Target: DUF3240 domain-containing protein, from Pseudomonadota

Target sequence: MADFPSNLVCLHLLCPALTEERVLDALLAVGEAGVFTSSPASGHGYGHGALSTQDQVSGRSDAAVVQVLVAHDQLDALLTRLQPELVRTGARYWATPVVRQGEFK

Starting binder sequence: SEDEDIIPQAYLKPKTENGKKVYDFVIGVAGKNMTEEEAKAEAEKHEDELFAQAKEFMKIMGIPPDVPIGPDVKVKLIKKKN

All structures and binding outcomes here are computed predictions, and none has been measured.

## Mutant 1

Q: Does Met61Thr in the binder strengthen or weaken the complex with the target?

A: It is predicted to weaken it greatly, so the starting design remains the incumbent. Met61, on the binder's first helix, rests against target Cys10, Gln67 and Leu69, whereas threonine only grazes Gln67. The short, branched side chain probably cannot reach across a patch that long, flexible methionine covers.

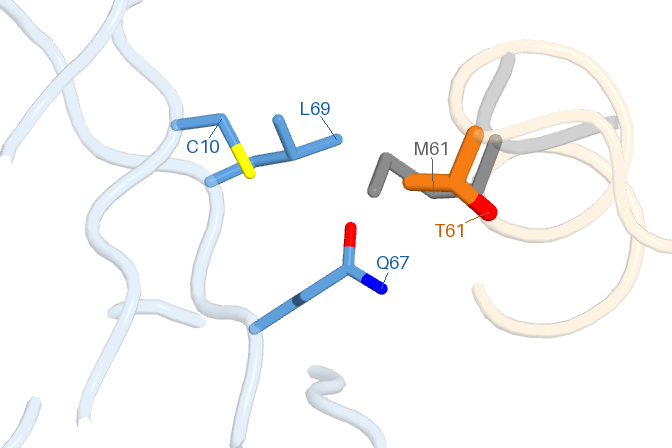
Met61Thr beside target Cys10, Gln67 and Leu69, with the old side chain gray, the new one orange and target residues blue. In every panel, a dashed line is a polar contact in that particular model; only those that persist from model to model count as bonds in the text.

## Mutant 2

Q: Is binding lost with Leu12His?

A: Yes, predicted binding declines sharply, and the incumbent stays. Leu12, on the binder's first strand, contacts target Val35 and forms backbone hydrogen bonds with Phe36 and Ser38. The mutant cannot be placed reliably on the target. A polar ring may be a poor substitute for leucine beside these paired strands.

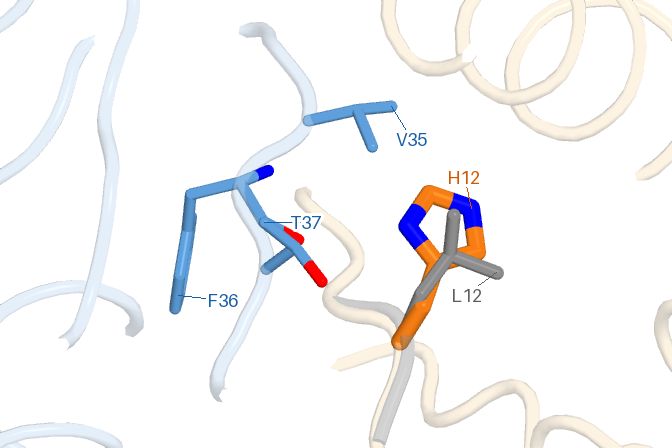
Leu12His with target Val35, Phe36 and Thr37.

## Mutant 3

Q: Does Ala30Ser favour binding or disfavour it?

A: Neither, the prediction suggests, so alanine is kept. On the binder's second strand, both residues only brush target Leu28 and Ala29. The added hydroxyl apparently finds no partner there.

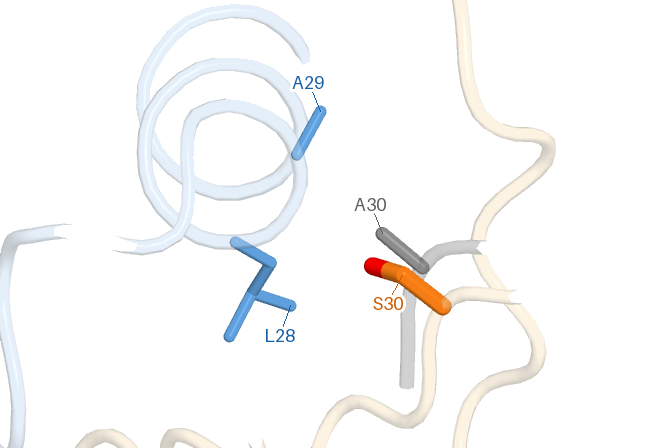
Ala30Ser with target Leu28 and Ala29.

## Mutant 4

Q: Can I order Pro14Glu without expecting to lose binding?

A: Yes, binding is predicted to improve, and this mutant becomes the incumbent. Like proline, glutamate on the binder's first strand lies against target Ser39 and Pro40. It adds a backbone hydrogen bond with Ser38 and another hydrogen bond to Ser39. Proline has no backbone NH to donate, so replacing it plausibly extends the strand pairing. The gains seem to outweigh the loss of contact between binder Leu12 and Ala54 and target Val35.

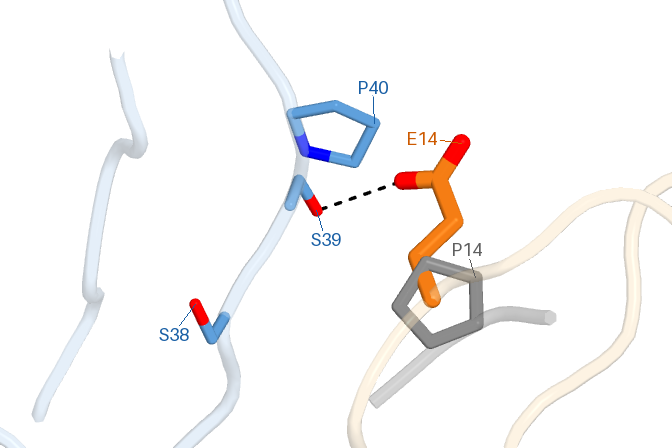
Pro14Glu with target Ser38, Ser39 and Pro40.

## Mutant 5

Q: Does Gln53Glu strengthen or weaken the complex?

A: It does neither in the model, and the incumbent stands. Gln53, on the binder's first helix, skims target Gly34 and Val35, and glutamate skims only Val35. The new charge is probably too peripheral to matter.

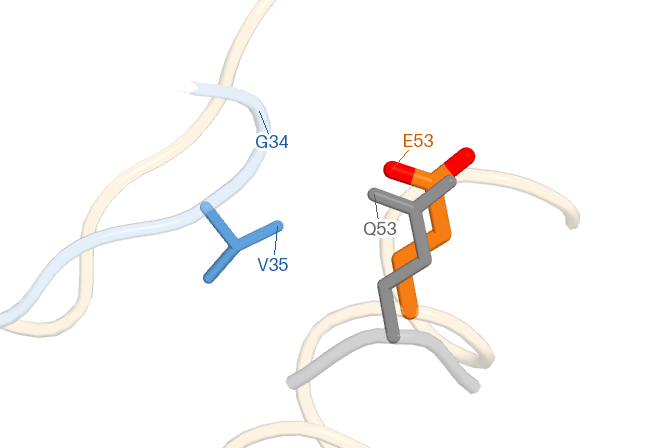
Gln53Glu with target Gly34 and Val35.

## Mutant 6

Q: Is binding lost with Ile7Tyr + Leu12His + Glu14Asn?

A: Yes, computed binding falls steeply, and none of these first-strand mutations is kept. Tyr7 reaches target Gly31, where isoleucine has no lasting contact. His12 preserves the backbone pairing with target Phe36 and Ser38. Asn14 still hydrogen bonds to target Ser38 and Ser39 but leaves Pro40. These contacts hardly explain so large a drop. Leu12His is the main suspect, since it is damaging alone in mutant 2.

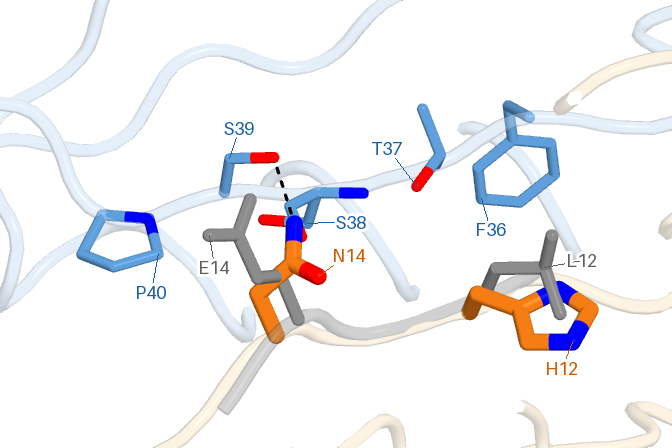
Glu14Asn and Leu12His with target Phe36, Thr37, Ser38, Ser39 and Pro40.

## Mutant 7

Q: Does Gln9Glu + Leu12Asn + Gln53Ile favour binding or disfavour it?

A: It strongly disfavours predicted binding, so the incumbent stays. No dependable bound arrangement emerges. In the incumbent, Gln9 on the first strand hydrogen bonds to the target backbone at Leu27, Glu32 and Ala33, and a charged glutamate side chain could not donate such bonds. Asn12 replaces a leucine lying against target Thr37, while Ile53 alters a marginal contact. The first two mutations look the likelier causes, but neither is isolated.

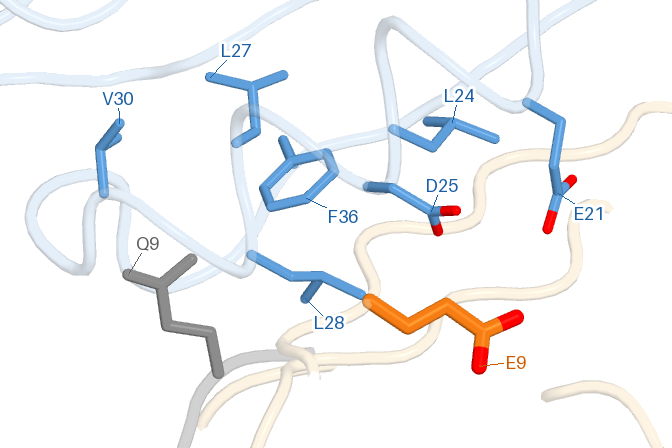
Gln9Glu, with the mutant laid onto the incumbent's pose, near target Leu24, Leu27, Leu28, Val30 and Phe36.

## Mutant 8

Q: Can I order Glu14His + Phe57Glu + Ile78Asn without expecting to lose binding?

A: No, binding is predicted to drop heavily, and the incumbent is retained. Phe57, on the binder's first helix, covers target Val35, Phe36, Thr37, Gln67 and Leu69. Ile78, on its third strand, meets target Asp25, Leu28 and Ala29. Making both polar plausibly spoils two largely nonpolar contacts, and His14 may disturb the bond to target Ser39. The mutant's placement is too uncertain to check either idea.

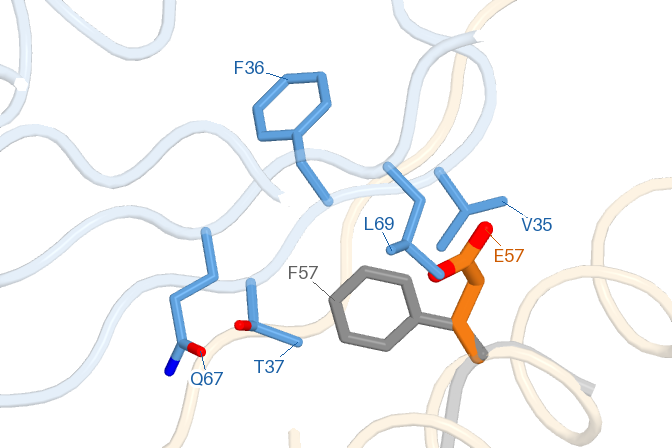
Phe57Glu, with the mutant laid onto the incumbent's pose, near target Val35, Phe36, Thr37, Gln67 and Leu69.

## Mutant 9

Q: Does Lys13Met + Ile60Lys + Lys76Arg strengthen or weaken the complex?

A: It weakens the modelled complex and is set aside. Met13, on the binder's first strand, settles against target Glu20 and Ser38, which lysine only brushes. Lys60, on the helix, keeps isoleucine's contact with target Leu69 but loses Gln101. Arg76, on the third strand, retains the salt bridges to target Glu21 and Asp25 but leaves Leu28. Binder Gln9 also loses its bond to target Ala33. A charge beside nonpolar Leu69 could be costly, though the three effects cannot be separated.

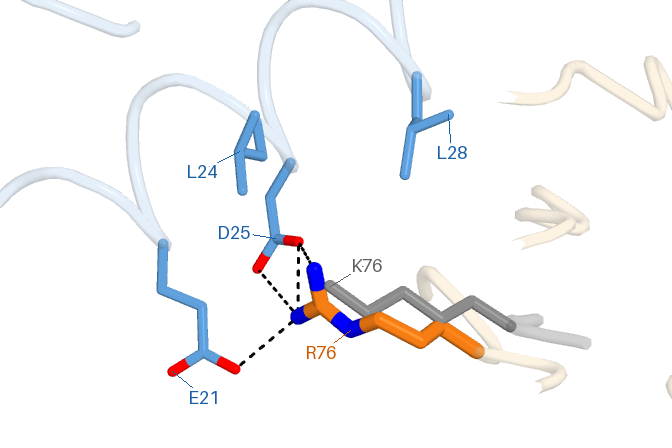
Lys76Arg with target Glu21, Leu24, Asp25 and Leu28.

## Mutant 10

Q: Is binding lost with Gln9Asn?

A: No, predicted binding is preserved, and with no gain the incumbent keeps glutamine. The shorter amide gives up the hydrogen bonds to the target backbone at Leu27, Glu32 and Ala33, and sits against Leu28 and Gly34. Those particular bonds therefore seem dispensable.

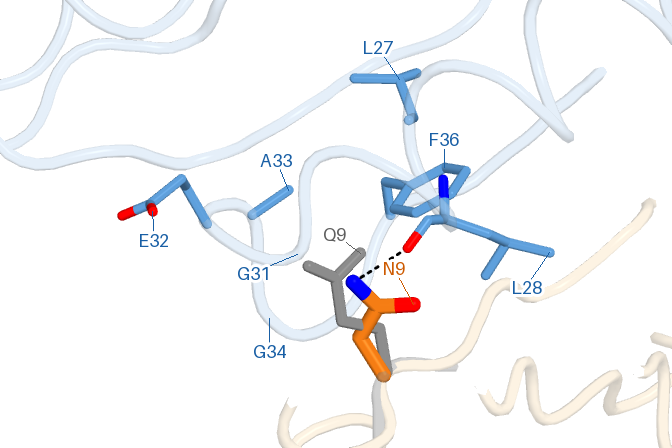
Gln9Asn with target Leu27, Leu28, Gly31, Glu32, Ala33, Gly34 and Phe36.

## Mutant 11

Q: Does Glu2Asn favour binding or disfavour it?

A: Neither, as far as the model shows, and the incumbent is unchanged. This position lies in a loop at the binder's N terminus, where neither residue holds on to the target, so removing the charge presumably matters little.

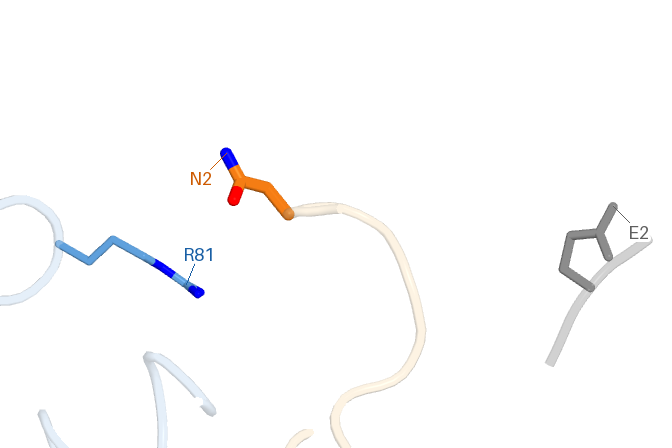
Glu2Asn, with the old binder laid onto the new pose and target Arg81 drawn.

## Mutant 12

Q: Can I order Gly28Glu + Phe57Met + Lys76Thr without expecting to lose binding?

A: No, a large drop is predicted, so the incumbent stays. The mutant has no trustworthy bound structure, leaving only the old contacts as clues. Glu28 adds bulk and charge to the binder's second strand near target Leu28. Met57 removes a broad aromatic face, and Thr76 cannot form lysine's salt bridges with target Glu21 and Asp25. Any of these could contribute.

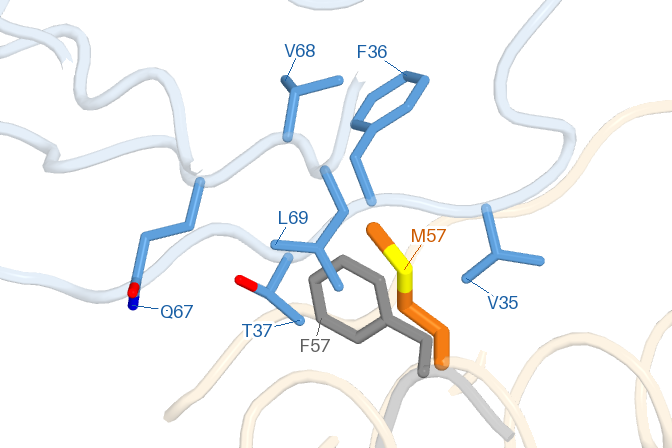
Phe57Met with target Val35, Phe36, Thr37, Gln67, Val68 and Leu69.

## Mutant 13

Q: Does Glu14Phe strengthen or weaken the complex?

A: It is predicted to weaken it, and glutamate is kept. Phenylalanine preserves the backbone bond with target Ser38 and the contacts with Ser39 and Pro40, but loses the hydrogen bond to Ser39. This suggests that glutamate offers more than a backbone NH: its polar side chain also suits the target's serine.

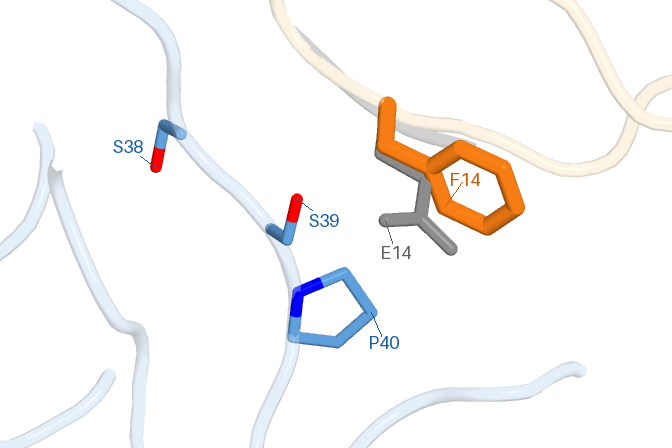
Glu14Phe with target Ser38, Ser39 and Pro40.

## Mutant 14

Q: Is binding lost with Ile7Leu + Tyr11Lys + Glu14Met?

A: Yes, modelled binding declines greatly, and the incumbent holds. Leu7, like isoleucine, makes no stable contact. Lys11, on the binder's first strand, meets target Leu24, Leu28 and Phe36 as tyrosine does, and adds a salt bridge to Glu21. That may be poor compensation for losing an aromatic ring on a hydrophobic patch. Met14 also gives up the hydrogen bond to target Ser39, so the blame cannot rest on lysine alone.

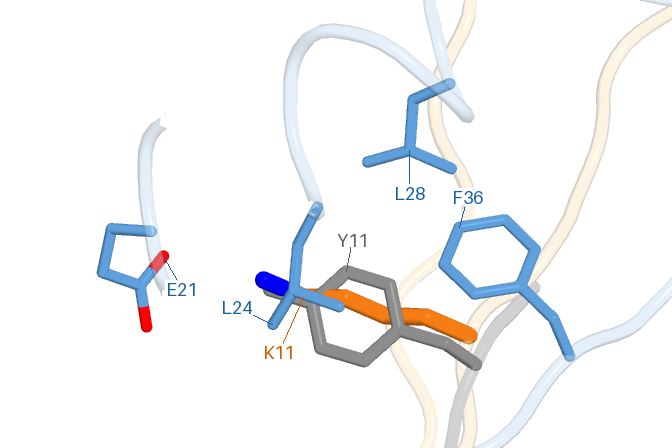
Tyr11Lys with target Glu21, Leu24, Leu28 and Phe36.

## Mutant 15

Q: Does Pro8Val + Gln9Asn + Lys15Arg favour binding or disfavour it?

A: It favours predicted binding, and all three first-strand mutations join Glu14 in the new incumbent. Binder positions 8 and 15 have no persistent target contact before or after. Asn9 bonds to the target backbone at Leu27, Leu28, Val30 and Gly34, replacing glutamine's bonds to Leu27, Glu32 and Ala33. Binder Ile7 and Ala30 take over target Ala29 from binder Ile78, and Gln53 settles against target Val35.

Since Gln9Asn alone is neutral, the gain seems to need at least one companion. Valine suits a strand better than proline and may help position Asn9, but no mutant tests this separately.

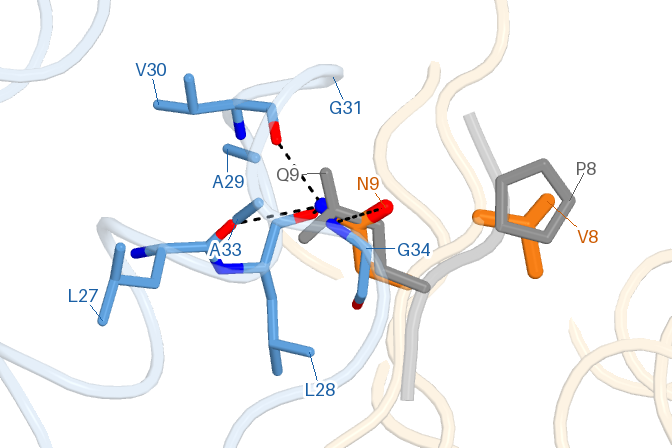
Gln9Asn and Pro8Val with target Leu27, Leu28, Ala29, Val30, Gly31, Ala33 and Gly34.

## Mutant 16

Q: Can I order Ala10Tyr without expecting to lose binding?

A: No, binding is expected to fall sharply, so alanine stays. Ala10, on the binder's first strand, pairs through its backbone with target Gly34 and Phe36. Tyrosine touches target Val35 but loses that pairing, and neighbouring binder Asn9 loses its bond to target Gly34. The bulky ring probably pushes the strands apart.

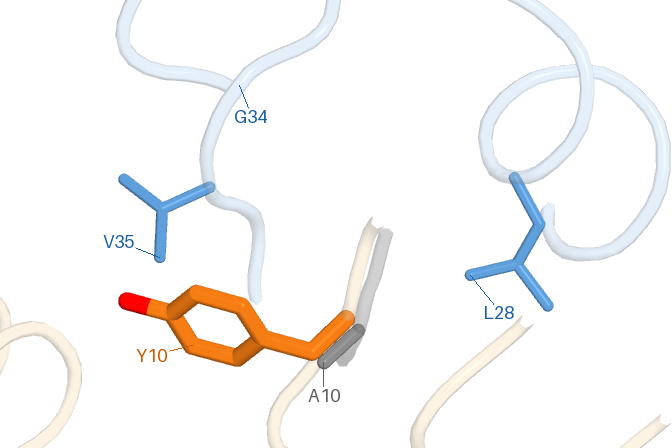
Ala10Tyr with target Leu28, Gly34 and Val35.

## What this target wants

The best design carries Pro8Val + Gln9Asn + Pro14Glu + Lys15Arg. It is predicted to bind far better than the starting design, and its interface is modelled with confidence.

Final binder sequence: SEDEDIIVNAYLKERTENGKKVYDFVIGVAGKNMTEEEAKAEAEKHEDELFAQAKEFMKIMGIPPDVPIGPDVKVKLIKKKN

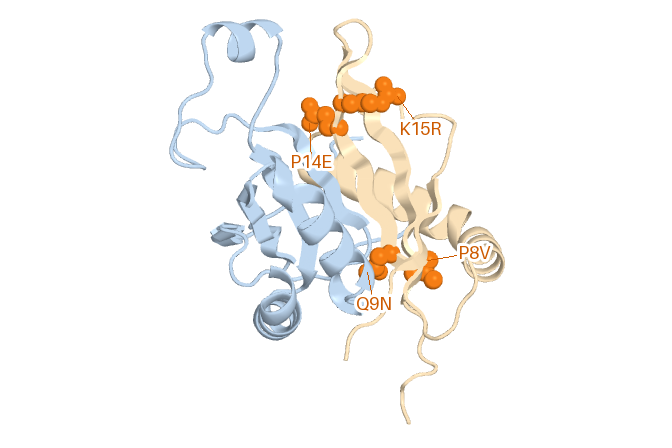
The whole final complex, with the target pale blue, the binder pale orange and side chains that differ from the start as orange spheres.

The predictions favour a binder strand that pairs with the target backbone at Gly34, Phe36 and Ser38. Along that binder strand, they prefer small alanine at 10, nonpolar leucine at 12, and glutamate at 14, which offers both a backbone NH and a partner for target Ser39. Binder Tyr11 covers target Leu24, Leu28 and Phe36. Position 9 accepts either neutral amide, with asparagine doing best alongside Val8 and Arg15.

On the binder's helix, the favoured residues are large and hydrophobic: Phe57, Ile60 and Met61 gather around target Leu69. On its third strand, Lys76 pairs with target Glu21 and Asp25, while Ile78 lies against target Leu28. Of these five, only Met61 is tested alone, so the case for the others is less direct.

The predictions argue against bulk at binder position 10, histidine at 12, proline or phenylalanine at 14, and a short polar residue at 61. More tentatively, they discourage charges at 11, 57 and 60. The conservative or peripheral mutations tried singly at 2, 30 and 53 leave predicted binding about where it is.